# Side-chain changes in a minibinder against MopA

The starting design is an 89-residue minibinder modelled against the molybdenum-pterin-binding protein MopA from Coriobacteriia, possibly a single domain of it.

Target sequence: MNGVVSIDLGDATIKADITMEAIESLGLEEGMESYAIIKATNVMFAAGSERIANISARNQLVGTIESVKEGAVNGHVRLALADGSHIMGSITNEAIENLGLKAGEPAVAIIKATDVIVGVE

Starting design: QKLSKLQQKIFKEILKIFKDEYEENVKKGGGPSSKFTFELIVVMRLRNKNNKKSRPVMVSVIIEVDDGSNAEEEAEEQIEKFLLKIEEL

Computed backbone of the complex, before any changes:
Amino acid sequence: MNGVVSIDLGDATIKADITMEAIESLGLEEGMESYAIIKATNVMFAAGSERIANISARNQLVGTIESVKEGAVNGHVRLALADGSHIMGSITNEAIENLGLKAGEPAVAIIKATDVIVGVE
Amino acid sequence: QKLSKLQQKIFKEILKIFKDEYEENVKKGGGPSSKFTFELIVVMRLRNKNNKKSRPVMVSVIIEVDDGSNAEEEAEEQIEKFLLKIEEL
Repeated sequence: MNGVVSIDLGDATIKADITMEAIESLGLEEGMESYAIIKATNVMFAAGSERIANISARNQLVGTIESVKEGAVNGHVRLALADGSHIMGSITNEAIENLGLKAGEPAVAIIKATDVIVGVE
Repeated sequence: QKLSKLQQKIFKEILKIFKDEYEENVKKGGGPSSKFTFELIVVMRLRNKNNKKSRPVMVSVIIEVDDGSNAEEEAEEQIEKFLLKIEEL
């Protein structure tokens, strides 16, 4: 059984879907100060400037690609959000090429709520 | 200079995730001469000392270590340096 936790980022919210055991173990309550940890390999990307309709991922962050760095198999995409924050994802070089992800282009970072790790202060 | 209580908690979480990812890399037969790269996005709420408003901070850490017996020690050092740079947490 899972619960949903929302972490405010000013104009945006990150949603985490974690087990009730984790909520109880952490002592999570509404209004509590918390933080999120997201692995870069769990961040997906879509090309374009609009959120993707009809998908189950609860986190879609629209931004502009600041940089793309090629690695051996995976490249690293750094996305600048409107509020000045950044999110980084690690996806295959093939995916970067197929989607045309390049600096200056719009993209959407897509993160499953179950891939968000929640901690408390 | 030393880590705050919050930074110590985040250090432990990051190190745990690194260890799990690194152990999985070793099981796949990761080469001894290759580098292992590990990236996290840490989203935090910052609280000013008046405790009225906080500003979220979204930062990323990249850990790159040579695969080998010193990998964990190298990662610990890099995580600590990263957390100390964001002292305003």

The binder's first strand pairs with the target backbone at Ala36, Ile38 and Ala40. Its first helix lies across target Tyr35, Lys39, Ile117 and Glu121, and its second strand meets target Leu9 and His86 through Met88. All structures and effects here come from computer prediction rather than measurement. Each candidate is compared with the working design, the best one so far.

## 1. T37D and L40Q

In this model, T37D and L40Q appear to leave binding about the same. Binder Leu40 rests against target Ile37 and Lys39, whereas the polar Gln40 only grazes that patch. Binder position 37 has no lasting target contact either way. Neither change is kept.

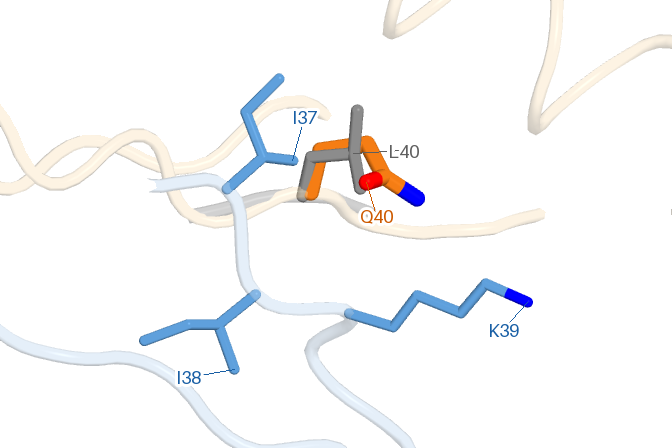
L40Q near target Ile37, Ile38 and Lys39, with the old side chain gray, the new one orange and target residues blue. Throughout, dashed lines are the polar contacts of just the one model drawn; the description keeps to bonds found in a majority of the models.

## 2. I10F, T37G and I41L

Together, I10F, T37G and I41L weaken predicted binding. The complex cannot be placed reliably, so the new contacts are unknown. Beforehand, binder Ile10 touches target Tyr35, and binder Ile41 lies against target Ile38, Ile87 and Met88. Leucine and glycine favor strands less than isoleucine and threonine, which may matter, but no change can be singled out. All are dropped.

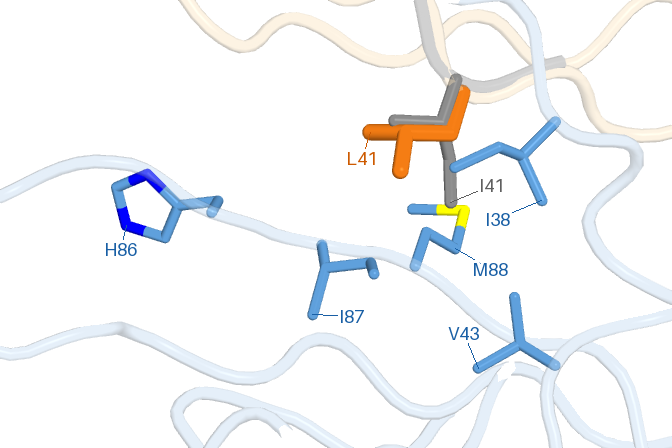
I41L with target Ile38, Val43, His86, Ile87 and Met88.

## 3. L40Y and P56F

With L40Y and P56F, the binder is predicted to bind much as before. Binder Tyr40 covers target Ile37 and Lys39 as leucine does, and binder Phe56 extends proline's contact with target Leu9 to Ile7 and Asp8. The added aromatic surface brings no evident benefit, and the working design stands.

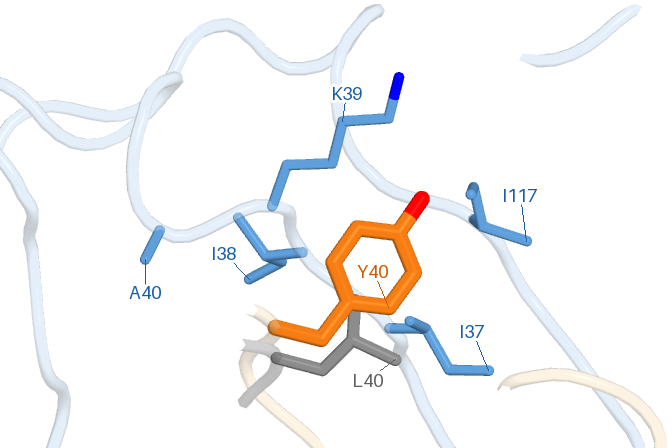
L40Y with target Ile37 through Ala40 and Ile117.

## 4. V59E

Carrying V59E, the binder is expected to attach more firmly. Binder Val59 has no persistent partner, while Glu59 just reaches target Arg78 and His86. A negative charge near the arginine plausibly helps, although the contact is light. This becomes the working design.

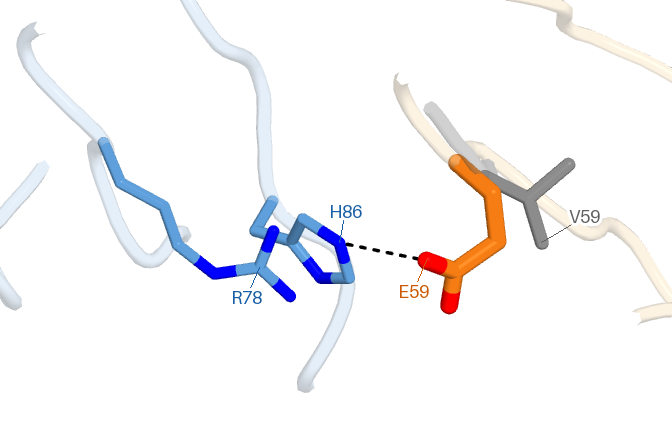
V59E beside target Arg78 and His86.

## 5. R47K and E59D

R47K and E59D likely leave complex formation unaffected. Binder Asp59 turns glutamate's light contact into a salt bridge with target Arg78. Binder Arg47 brushes target Glu33 and Glu121, and Lys47 brushes only Glu33. Both changes preserve charge, which may explain the tie, and neither is kept.

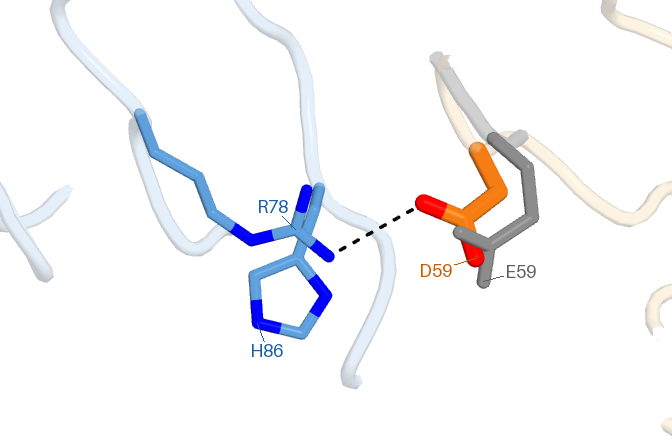
E59D beside target Arg78 and His86.

## 6. L40V and V43A

For L40V and V43A, predicted binding improves. Binder Val40 adds target Ile38 to leucine's contacts with Ile37 and Lys39. Binder Ala43 gives up valine's side-chain contacts with target Leu9 and Ala36 but retains the backbone pairing with Ala36. Smaller side chains may let the strands settle together, as binder Met58 now reaches target Ile14 and Leu61. Both changes carry forward, their separate effects unknown.

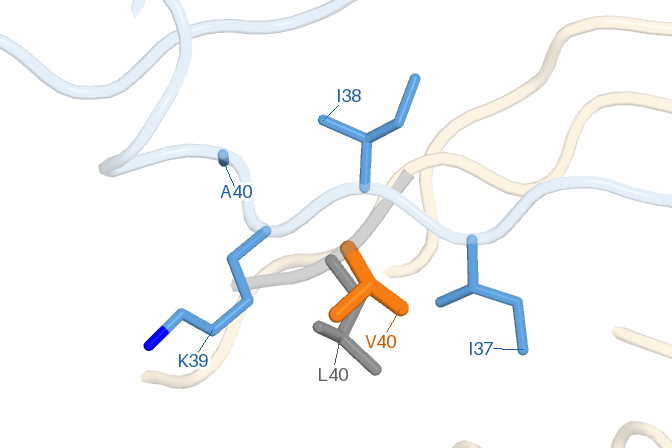
L40V with target Ile37 through Ala40.

## 7. I41Y, E59L and S60M

In the model, I41Y, E59L and S60M appear to make binding worse. In the working design, binder Glu59 now bonds to target Arg78 and His86, and Leu59 loses both links. Binder Met60 touches target Ala40 and Met88 but lacks serine's hydrogen bond to the Met88 backbone. Binder Tyr41 loses isoleucine's contact with target Ala40 and bonds to the His86 backbone, which stops pairing with binder Met58. The lost polar links may outweigh the gains. All three changes are dropped.

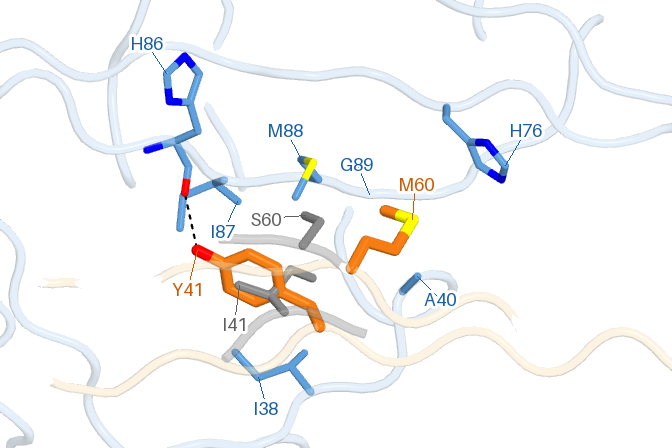
I41Y and S60M with target Ile38, Ala40, His76 and His86 through Gly89.

## 8. L6M and R45K

L6M and R45K leave computed binding essentially as it is. Binder Met6 retains leucine's contacts with target Tyr35 and Glu121 and adds Glu33. Binder Lys45 still touches target Leu9 but loses arginine's hydrogen bond to that backbone and its contact with Asp8. These conservative changes seem tolerated together but are not adopted.

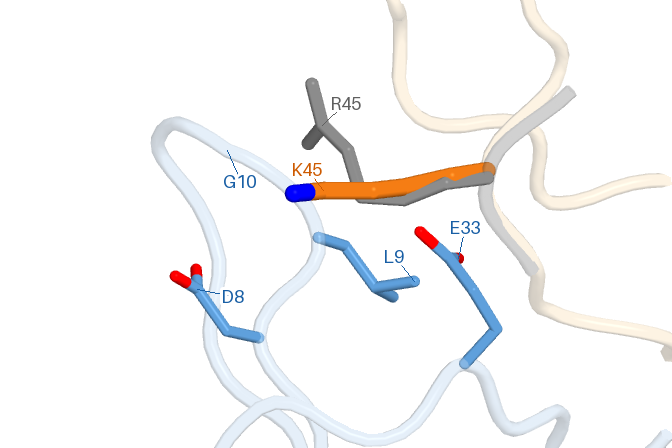
R45K with target Asp8, Leu9, Gly10 and Glu33.

## 9. E39M

With E39M, the binder is expected to bind as readily as before. Binder Met39 loses glutamate's hydrogen bond to target His76, but still lies against that ring, reaches Met88 and pairs with the Ala40 backbone. Nonpolar contact may compensate for the lost bond. The working design keeps glutamate.

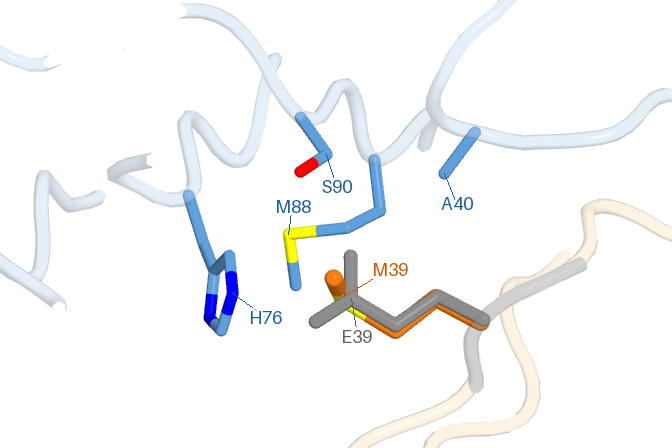
E39M with target Ala40, His76, Met88 and Ser90.

## 10. I10V

Carrying I10V, the binder is predicted to attach about as firmly. Binder Val10 meets target Tyr35 as isoleucine does, suggesting that the smaller branched side chain suffices. The change is not kept.

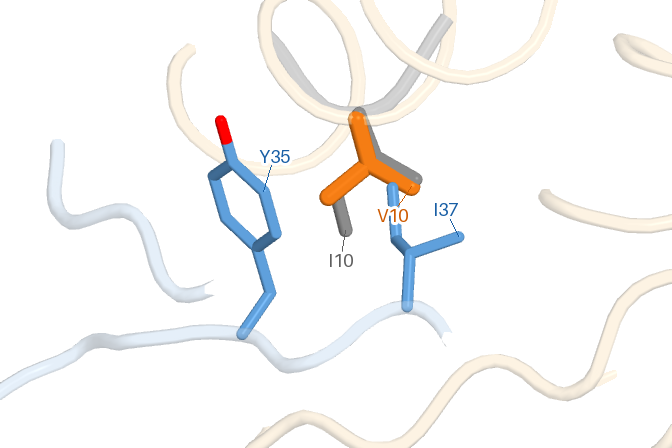
I10V beside target Tyr35 and Ile37.

## 11. E13D, M58I and E74A

E13D, M58I and E74A likely favor complex formation by a large margin. Binder Glu13 only skims target Tyr35, Ile37 and Ile117, whereas the shorter Asp13 rests on Tyr35 and hydrogen-bonds to it. Binder Lys9 gains the same two interactions with Tyr35.

Binder Ile58 touches target Leu9 and Ser85, giving up methionine's contacts with Ile14, Leu61, Leu81 and Ile87 and its backbone pairing with His86. Binder Glu59 loses its bonds to target Arg78 and His86, and binder position 74 stays clear of the target. A closer hold on Tyr35 is a plausible explanation, but no change is isolated. All three enter the working design.

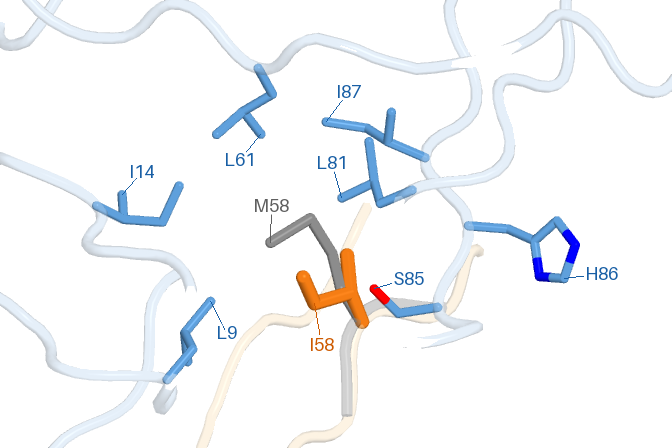
M58I with target Leu9, Ile14, Leu61, Leu81, Ser85, His86 and Ile87.

## 12. K9Q and E87Q

For K9Q and E87Q, predicted binding deteriorates. Binder Lys9 hydrogen-bonds to target Tyr35 and the Val120 backbone and lies against Glu121, while the shorter, neutral Gln9 only grazes Tyr35 and Val120. Binder position 87 makes no lasting contact in either form, so the lysine is the likelier cause. Both changes are dropped.

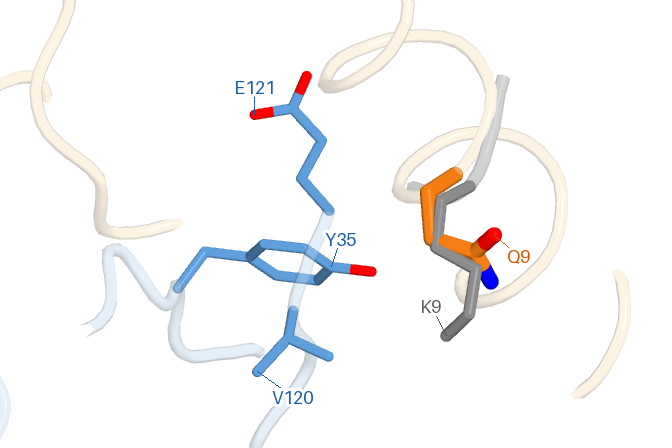
K9Q with target Tyr35, Val120 and Glu121.

## 13. I10R

In this model, I10R appears to leave the binder much worse at binding. Binder Arg10 touches target Tyr35, as isoleucine does, and adds a salt bridge to Glu121. However, binder Leu6 and Lys9 both lose Tyr35. The long, charged side chain seems to disrupt its neighbors at a cost the salt bridge cannot repay. Isoleucine stays.

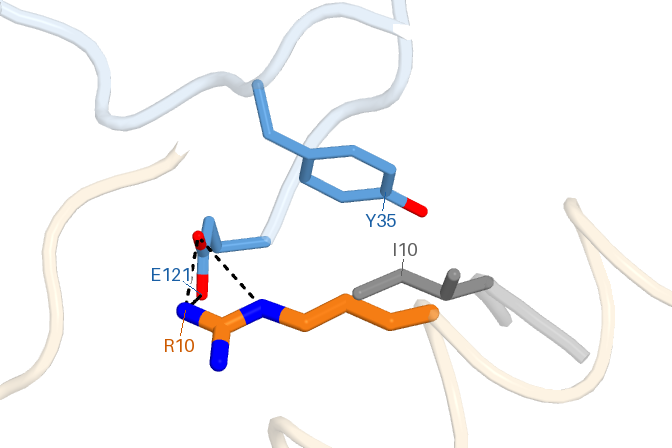
I10R beside target Tyr35 and Glu121.

## 14. L6M and E39D

L6M and E39D weaken computed binding. Binder Met6 matches leucine's contacts with target Tyr35 and Glu121. Binder Asp39 retains the bonds to target His76 and the Ala40 backbone, but no longer nestles against either residue. Since L6M is tolerated in candidate 8, on an earlier design, the shortening at position 39 is the more probable cause. Neither change is kept.

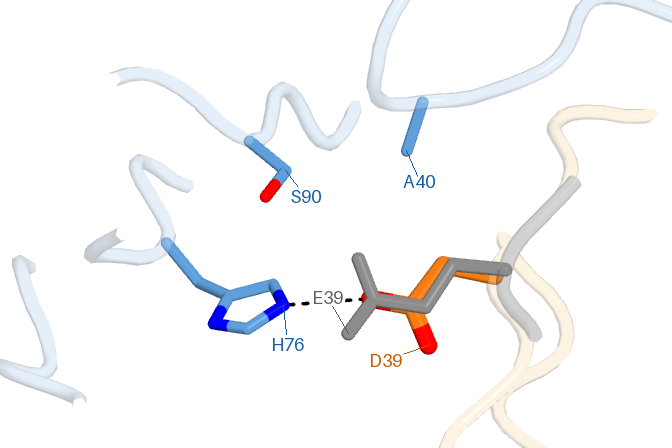
E39D with target Ala40, His76 and Ser90.

## 15. E59W

With E59W, the binder is predicted to bind far less readily. Binder Glu59 lightly touches target Arg78 and His86, and Trp59 only brushes His86. Farther away, binder Lys9 loses its hold on target Tyr35. Replacing the charge with a bulky ring may shift the binder, though the light local contacts do not explain so large a drop. Glutamate stays.

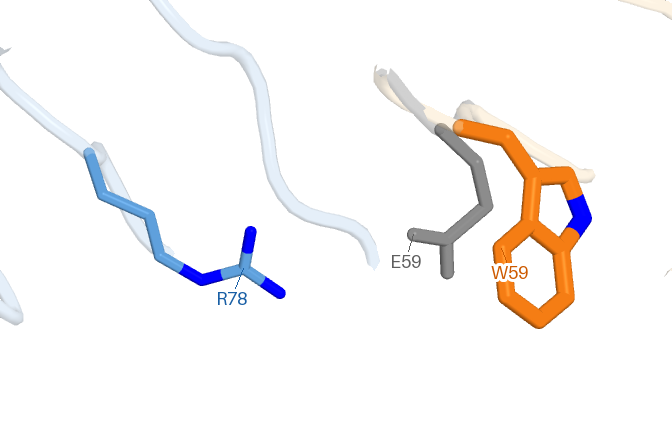
E59W near target Arg78.

## 16. K5R, L6M and I17L

Carrying K5R, L6M and I17L, the binder is expected to attach less firmly. Binder Arg5 touches target Glu121 as lysine does, and binder Met6 adds target Glu33 to leucine's contacts. Binder Leu17 retains target Ile117 but loses isoleucine's contacts with Ile37 and Lys39. That loss is a plausible cause, although it is not tested alone. All three changes are dropped.

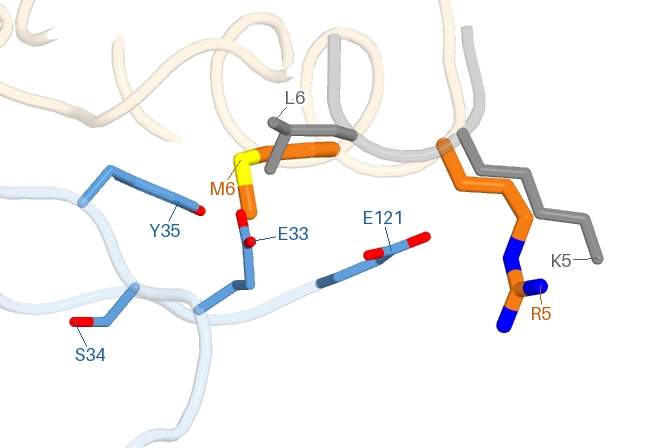
L6M and K5R with target Glu33, Ser34, Tyr35 and Glu121.

## The final design

Candidate 11 is the best overall, carrying E13D, L40V, V43A, M58I, V59E and E74A. Its predicted binding is far better than that of the starting design, and its interface is modelled with confidence.

Final design: QKLSKLQQKIFKDILKIFKDEYEENVKKGGGPSSKFTFEVIVAMRLRNKNNKKSRPVIESVIIEVDDGSNAEEAAEEQIEKFLLKIEEL

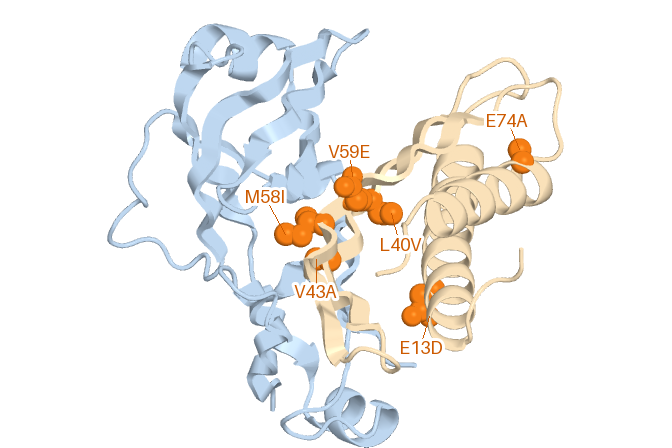
The final complex, with the target pale blue, the binder pale orange and the side chains that differ from the start as orange spheres.

## What the predictions favor against MopA

The predictions favor a helix that closely surrounds target Tyr35. On the binder, this means leucine or methionine at 6, lysine at 9, a compact nonpolar residue at 10 and, as part of a joint gain, aspartate at 13. Binder Lys9 loses Tyr35 in both of the largest predicted declines. Farther along the helix, binder Ile17 covers target Ile37, Lys39 and Ile117, and binder Glu21 forms a salt bridge with Lys39.

The first strand pairs with the target backbone through binder positions 39, 41 and 43. The models favor a side chain at 39 long enough to lie against target His76, such as glutamate or methionine, and retain isoleucine at 41. Position 40 tolerates variety, with the compact combination of Val40 and Ala43 faring best. On the second strand, binder Ile58 meets target Leu9 and Ser85, and an acidic residue at binder position 59 is preferred near target Arg78.

The clearest things to avoid are arginine at binder position 10 and tryptophan at 59. Gln9, Leu17, Asp39 and replacements for Ile41 also warrant caution, though each appears only alongside other changes. Extra salt bridges or aromatic surface do not reliably improve predicted binding.